Interviewer: The target is a DUF2383 domain-containing protein from Sphingobacteriaceae.

Target sequence: METKTELISDLKRLINILNDGKEGYGVAGEATANSDLKAVFLKYSVQRAGFAQELSDHIAEHGGELDNAEESGSGPLSAWLDVKQAISGKEDTAILAAIETAEQKAIESYDRVIKNIEIHKDHIVMLQRQRTGIQDALRKVEVYHQRLLK

Starting binder: MSRERIRFSELKDAFRRLVRERGITHEELVPGRDEEEIVEAAIRAAKRVLEQLRGDSDPSDDELAVAAQAVIDAHAEDPRIFRALVRR

Folding the sequences together gives this model.
């Protein structure tokens, strides 16, 4: 049986990844000169903000607390840091490639948490929906990336 | 042309047009709120996104319009996103 503390720690880790993605997509959207990419990146920044809020609300509804401690998660070594570094190069293909890597790692983190949770069906349904949204974002980014490479 | 000034009514009208063009019906997912409340919440969400991205931001009308479009687009894909963002 998983403890309430372990579940909350896993969800906080996902919140950190989502907030990193919110910032990464947001900065990428501000940086790109391609208006179609700007719209897509900013849309996904908003999506991640919404996902993070959903998890925070879920923790609160189940008697959890969002502690002040920065417990762990992505931190400064996250894959989204590579996105910020790619932005300084100002090439959309490099930005898109870095985003793809960051999204793949976000999906892996969701899968790890979903596997570890096991027993709380309402948690799993919400996390699977968010994971699906991230996978769809990855597919969209891949399409734009391939268009620019042709 | 007042593109460098932010007029609340002008931004609200632009947002209403975007919502109408997208065919978004949002009453079912944000019950008890009228259109004016939803428009104001969407603009606050757009401003919050820009503030988080820029830190100390003073966004132009164009930047607010772009961010408002992003909020609308996210809502069209998943209305739960909008509801989560406007609860606060």
């Amino acid at each position: 049986m998983e403890t309430k503390t372990e579940l909350i720690s896993d969800l906080k880790r996902l919140i950190n990844i989502l907030n990193d993605g919110k910032e990464g997509y947001g900065v990428a959207g501000e940086a790109t000169a391609n208006s179609d990419l700007k719209a897509v990146f900013l849309k996904y920044s908003v999506q991640r903000a919404g996902f993070a809020q959903e998890l925070s609300d879920h923790i609160a509804e189940h008697g959890g607390e969002l502690d002040n401690a920065e417990e762990s998660g992505s931190g400064p070594l996250s894959a989204w840091l590579d996105v910020k570094q790619a932005i300084s190069g100002k090439e959309d293909t490099a930005i898109l490639a870095a985003i793809e890597t960051a999204e793949q790692k976000a999906i892996e983190s969701y899968d790890r948490v979903i596997k570890n949770i096991e027993i709380h069906k309402d948690h799993i349904v919400m996390l699977q929906r968010q994971r699906t949204g991230i996978q769809d974002a990855l597919r969209k980014v891949e399409v734009y990336h391939q268009r620019l490479l042709k | 042309m007042s593109r460098e000034r932010i007029r609340f009514s002008e931004l609200k009208d632009a947002f209403r047009r975007l919502v109408r063009e997208r065919g978004i019906t949002h009453e079912e997912l944000v019950p008890g709120r009228d259109e004016e409340e939803i428009v104001e919440a969407a603009i606050r969400a757009a401003k919050r996104v820009l503030e988080q991205l820029r830190g100390d931001s003073d966004p132009s009308d164009d930047e607010l319009a772009v961010a408002a479009q992003a909020v609308i687009d996210a809502h069209a894909e998943d209305p739960r996103i909008f509801r989560a963002l406007v609860r606060r």

Designer: Every structure and binding effect discussed here is computed, not measured.

Interviewer: What happens when the binder takes the replacements R54G, A70E and A84H?

Designer: They are predicted to diminish binding sharply, so the starting binder remains the working design. Loop residue R54 only grazes target E30, while A70 in helix 3 meets target L42 and A84 in helix 4 meets target Q53. The variant has no reliable pose. A charge beside leucine may be costly, but no replacement is isolated.

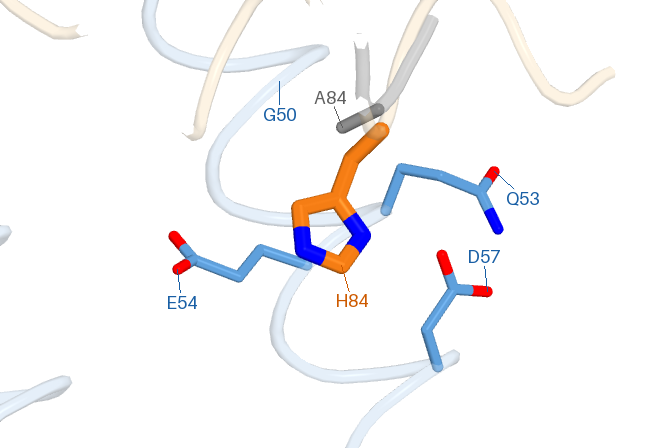
A84H near target G50, Q53, E54 and D57, with the old side chain gray, the new one orange and target residues blue. Only one of the repeated predictions is pictured each time, with dashes for its possible hydrogen bonds; the discussion ignores those that don't recur across predictions.

Interviewer: And A70L, A74D and L85W?

Designer: A large loss of binding is predicted. The original residues rest against target L42, V46 and the A49/G50 pair, respectively. Larger groups might crowd this surface, and aspartate is a poor partner for valine, though without a dependable pose that is only inference.

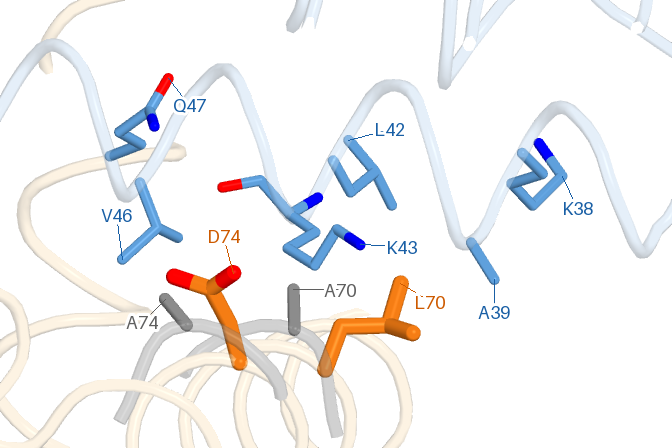
A70L and A74D, overlaid on the earlier pose, near target L42, K43 and V46.

Interviewer: How do L53E, A70G and V71R fare?

Designer: Predicted binding falls steeply. L53 in helix 2 lies against target E23 and G26, and V71 against target V46; the variant's placement is uncertain. Glutamate could repel E23, arginine puts charge at a nonpolar contact, and glycine removes the methyl group facing target L42.

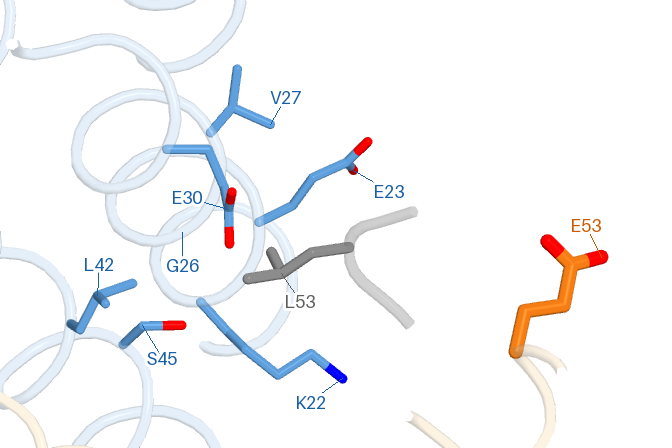
L53E, overlaid on the earlier pose, near target K22, E23 and G26.

Interviewer: What about V66I, E77D and I81S?

Designer: They are predicted to leave binding about the same, and are not kept. In helix 3, I66 reaches target A39, where valine only brushed target L42. D77 lacks the glutamate's salt bridge to target K43. In helix 4, S81 trades isoleucine's contacts with target V46, Q47 and F51 for a hydrogen bond to the target G50 backbone. Binder A70 also moves from L42 to K43, suggesting a shifted fit.

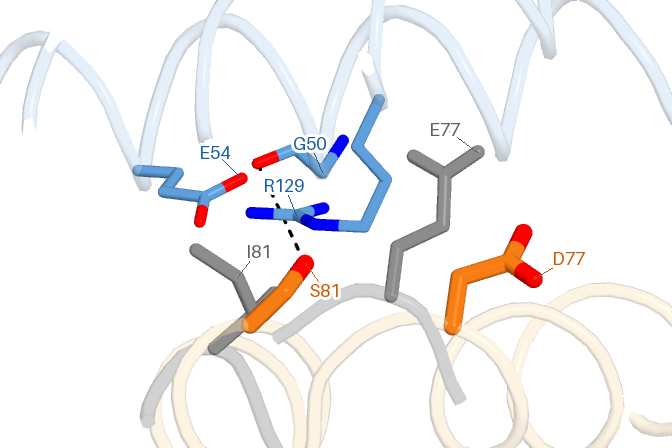
I81S and E77D near target G50, E54 and R129, with the old binder overlaid on the new pose.

Interviewer: And I81S alone?

Designer: That is predicted to diminish binding, and no trustworthy pose emerges. Serine is small and polar, so it probably cannot cover target V46 and F51 as isoleucine does. The previous round's neutral result seems to depend on the accompanying replacements.

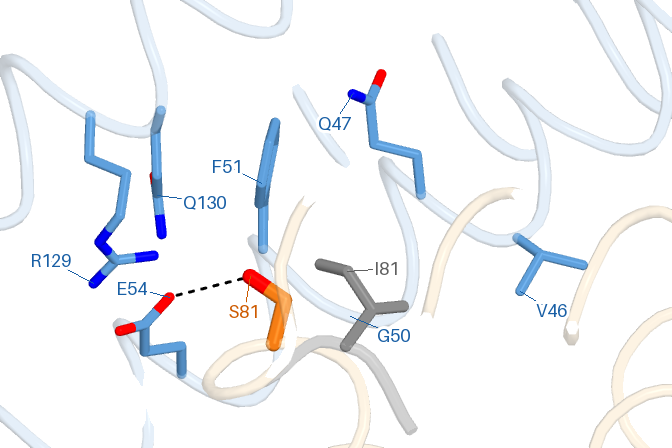
I81S near target V46, Q47, G50 and F51.

Interviewer: What do R54G, A76L and E77D do?

Designer: Together they are predicted to boost binding, and they enter the working design. D77 keeps both the close contact and the salt bridge with target K43, using a shorter side chain. Neither G54 nor L76, in helix 3, touches the target consistently. The contacts don't reveal where the gain arises.

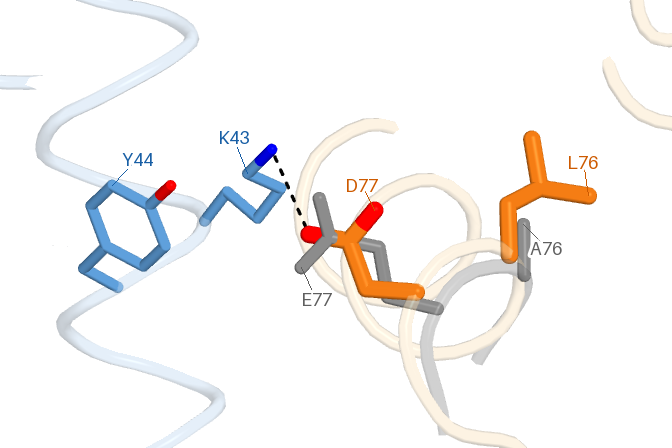
E77D and A76L near target K43 and Y44.

Interviewer: From there, what about L53Q, D77W and D78Y?

Designer: The prediction is much weaker binding. L53 sits against target G26, while D77 and loop residue D78 form salt bridges with target K43 and R129. The variant cannot be placed with confidence, but uncharged aromatics can make neither bridge, which may contribute.

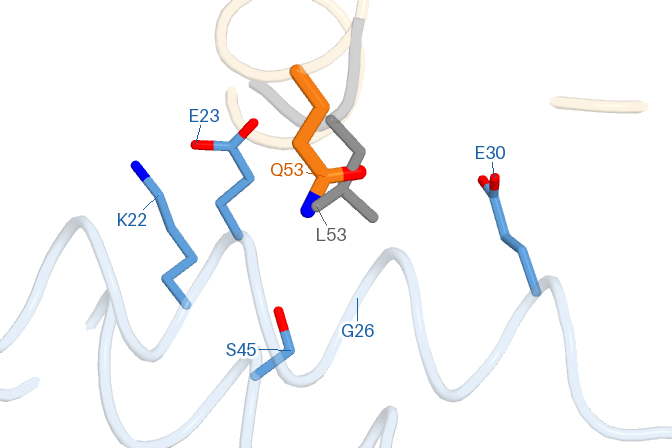
L53Q, overlaid on the earlier pose, near target K22, E23 and G26.

Interviewer: What does A67F do?

Designer: It is predicted to boost binding and joins the working design. Alanine at this helix 3 position has no lasting target contact, whereas phenylalanine reaches target L42. The ring plausibly buries more of that hydrophobic side chain. Binder L53 also gains contact with target K22.

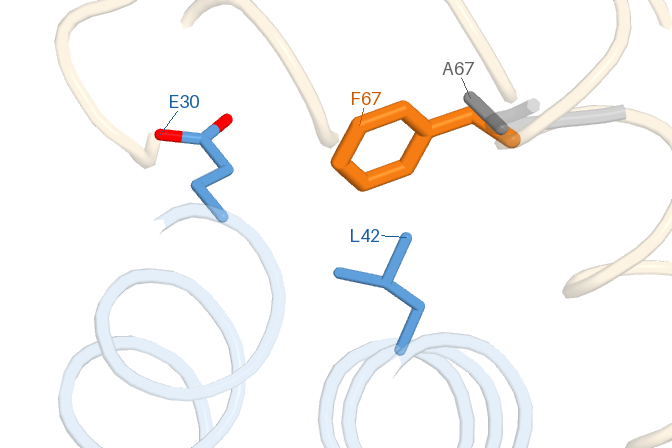
A67F near target E30 and L42.

Interviewer: How about F8I, E27S and I72L?

Designer: Predicted binding improves, and all three are carried forward. These positions, in helix 1, a loop and helix 3, have no persistent target contact before or after. Elsewhere, binder R22 comes near target K43 and binder E63 near target E30. Both pairs are like charges, so they don't explain the gain; an effect on the binder's own fold is possible.

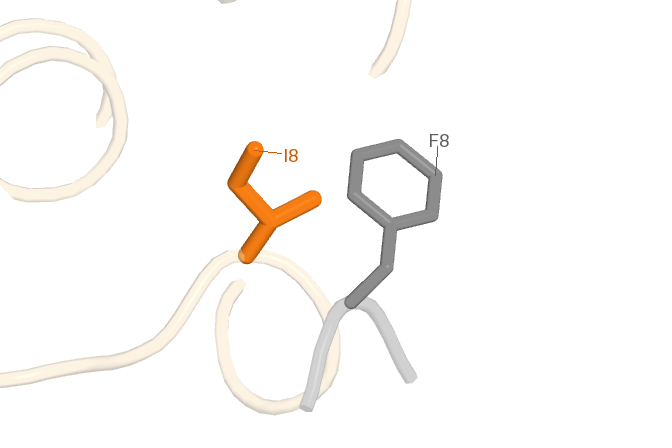
F8I, with the old binder overlaid on the new pose and no target residue close enough to draw.

Interviewer: What does I81S do in this working design?

Designer: It is predicted to diminish binding. Isoleucine touches target Q47, G50 and F51, while serine holds no stable contact. Binder A84 also loses target G50 and Q53, and binder R48 loses its hydrogen bond to Q53. Binder D73 gains a salt bridge to target K43, which apparently does not compensate.

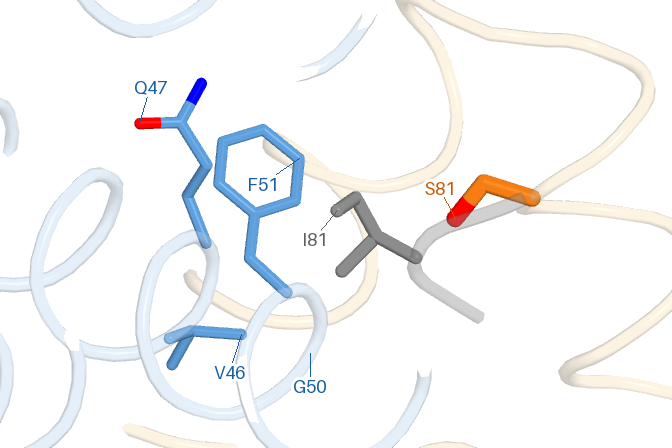
I81S beside target V46, Q47, G50 and F51.

Interviewer: And E63A?

Designer: Binding is predicted to weaken. Alanine removes the like-charge pairing between this helix 3 position and target E30, but makes no contact itself, and binder Q52 stops nestling against target K22. The contacts offer no clear cause. Removing an apparent repulsion need not help.

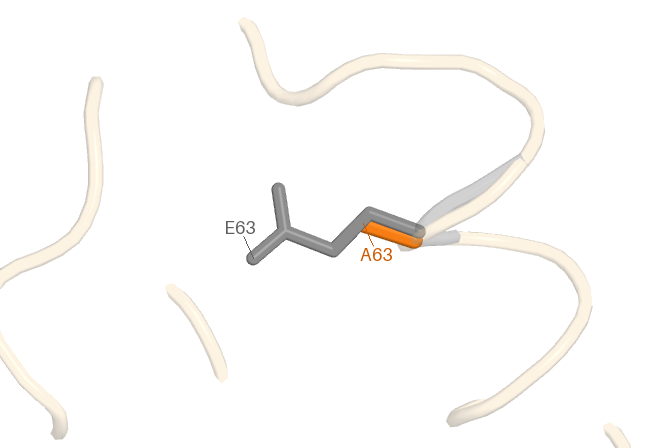
E63A, with no target residue close enough to draw.

Interviewer: What comes of L53F, A74E and R80W?

Designer: They are predicted to diminish binding greatly. L53 meets target K22 and E23, A74 meets target V46, and R80 in helix 4 lies along target R129 despite their shared charge. No credible pose remains. Glutamate beside valine, or the bulky rings, could be responsible.

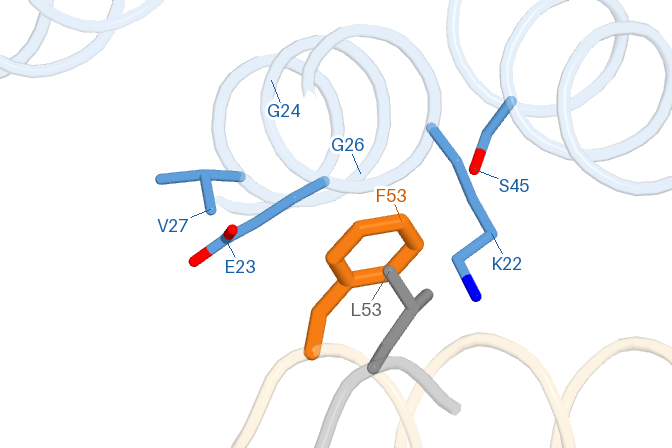
L53F near target K22, E23 and G26.

Interviewer: What about A74M, D77E and D78N?

Designer: A large drop in binding is predicted. M74 extends from target V46 to K43 and Q47, and E77 still bridges to K43. Neutral N78, however, loses the salt bridge to target R129. Binder R48 and D73 lose contacts too, although binder R87 gains a bridge to target D57. The lost charge pair may matter, as may methionine's bulk.

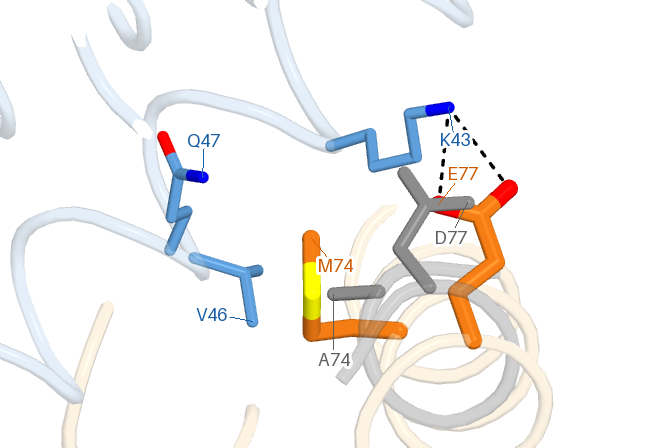
A74M and D77E near target K43, V46 and Q47.

Interviewer: And D77E by itself?

Designer: This reversal is predicted to diminish binding, so aspartate stays. Both acids form the salt bridge with target K43, and glutamate even adds close contact, so the contacts don't explain the loss. Perhaps the shorter chain gives up less flexibility in holding the lysine.

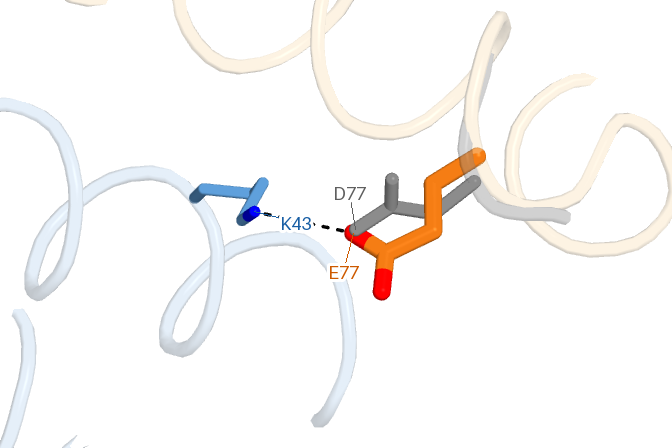
D77E beside target K43.

Interviewer: How do I6E, R48Q and Q52L turn out?

Designer: Predicted binding declines heavily. Position 6, in helix 1, stays off the target. In helix 2, Q48 loses arginine's hydrogen bond to target Q53, and L52 still touches target K22 but cannot hydrogen bond to it. Those polar links plausibly matter, though the new charge at 6 could also disturb the fold.

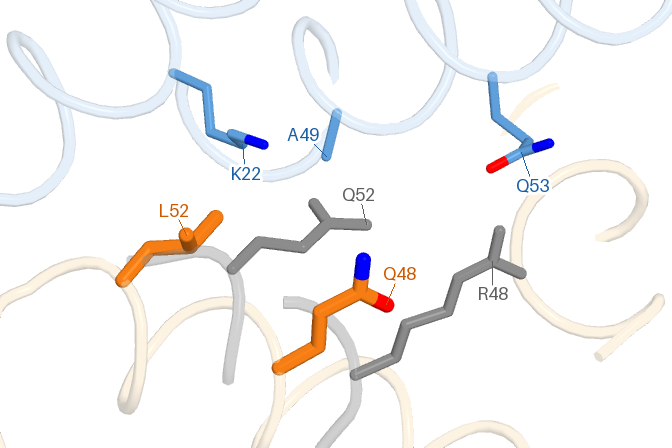
Q52L and R48Q near target K22, A49 and Q53.

Interviewer: And R48F, I81A and A84I?

Designer: These are predicted to diminish binding substantially. F48 only skims target Q53, without the hydrogen bond. A81 loses target Q47 and F51 and scarcely reaches target G50. I84 keeps Q53 but exchanges G50 for target E54. Shrinking 81 while enlarging 84 may spoil how helix 4 sits.

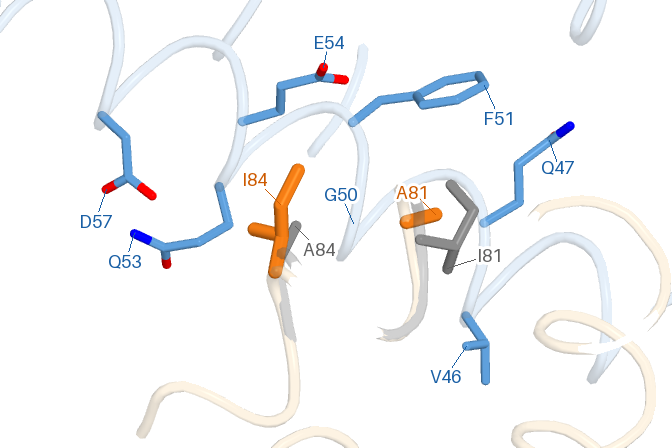
A84I and I81A near target G50, F51, Q53 and E54.

Interviewer: What happens with F67R, D78E and A84F?

Designer: Binding is predicted to be far weaker. R67 swaps the contact with target L42 for a salt bridge to target E30, and E78 keeps the bridge to target R129. F84 leaves target G50 and lies along target Q53, E54 and D57. Binder R48, Q52 and L53 all lose contacts, suggesting that helix 2 is displaced.

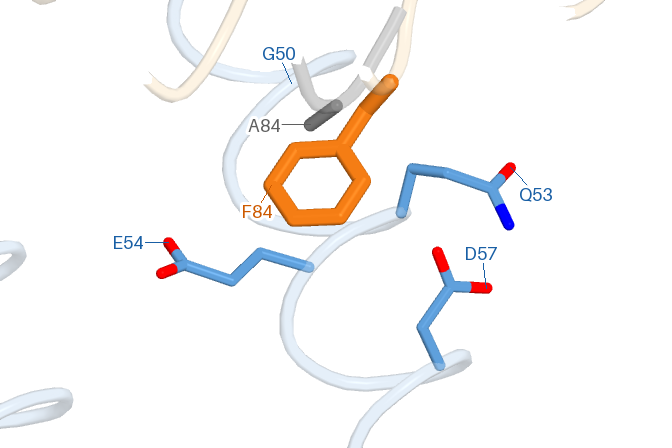
A84F near target G50, Q53, E54 and D57.

Interviewer: What about H26L, V30M and V66I?

Designer: The set is predicted to boost binding and goes into the working design. Loop positions 26 and 30 have no regular target contact either way. I66 settles against target L42, which valine only grazed, and binder V49 gains target V46. Fuller hydrophobic coverage is a reasonable explanation, but V66I isn't isolated.

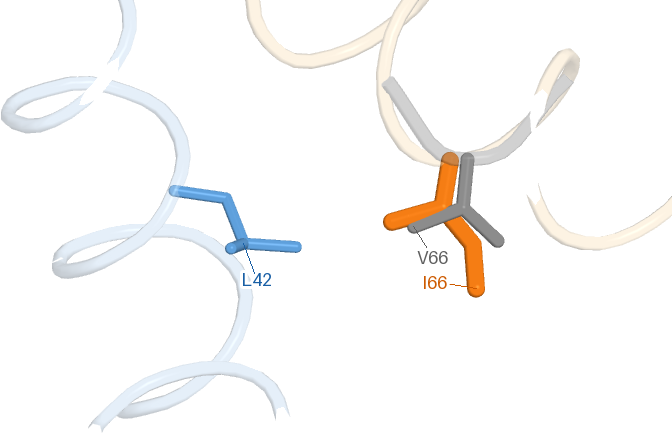
V66I beside target L42.

Interviewer: And I81S on this background?

Designer: It is predicted to diminish binding severely. Isoleucine here spans target V46, Q47, G50 and F51, and with serine there is no convincing pose. Serine alone is unfavorable in each background tried, supporting I81 as a hydrophobic anchor.

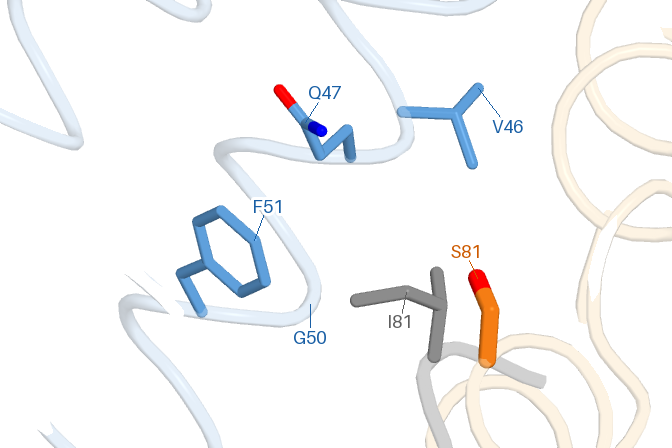
I81S, overlaid on the earlier pose, near target V46, Q47, G50 and F51.

Interviewer: Which design is best overall?

Designer: The working design carrying F8I, H26L, E27S, V30M, R54G, V66I, A67F, I72L, A76L and E77D. It has a confidently modelled interface and is predicted to bind far better than the start.

Final binder: MSRERIRISELKDAFRRLVRERGITLSELMPGRDEEEIVEAAIRAAKRVLEQLGGDSDPSDDELAIFAQAVLDAHLDDPRIFRALVRR

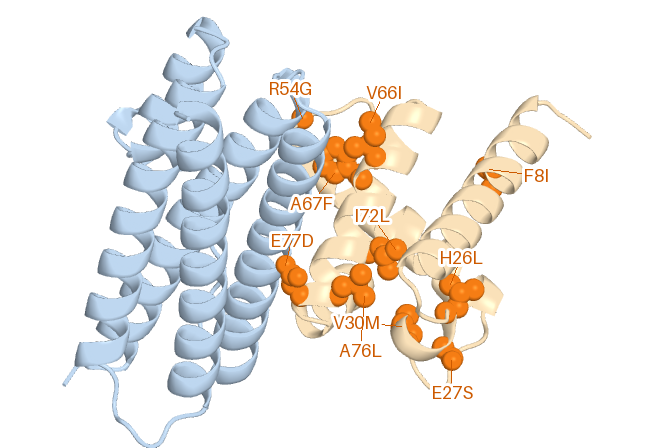
The final complex, with the target pale blue, the binder pale orange and side chains that differ from the start as orange spheres.

Interviewer: What does this target want from a binder?

Designer: The predictions favor nonpolar coverage of its helical face. Binder I66, F67 and A70 surround target L42; binder V49, V71 and A74 meet target V46; and binder I81 and L85 cover the stretch from V46 to F51. Single replacements support an aromatic at 67, isoleucine over serine at 81, and aspartate over glutamate at 77.

Around that core, the favored design pairs binder D77, D78 and R87 with target K43, R129 and D57, respectively. Binder R48 and Q52 hydrogen bond to target Q53 and K22, while binder L53 rests against K22 and target E23.

The predictions argue for keeping alanine at binder positions 70, 74 and 84, leucine at 53 and aspartate at 78, although that evidence comes from combined replacements. They discourage putting charge against the hydrophobic patch, giving up the surrounding polar links, or removing binder E63 merely because it sits near a like charge.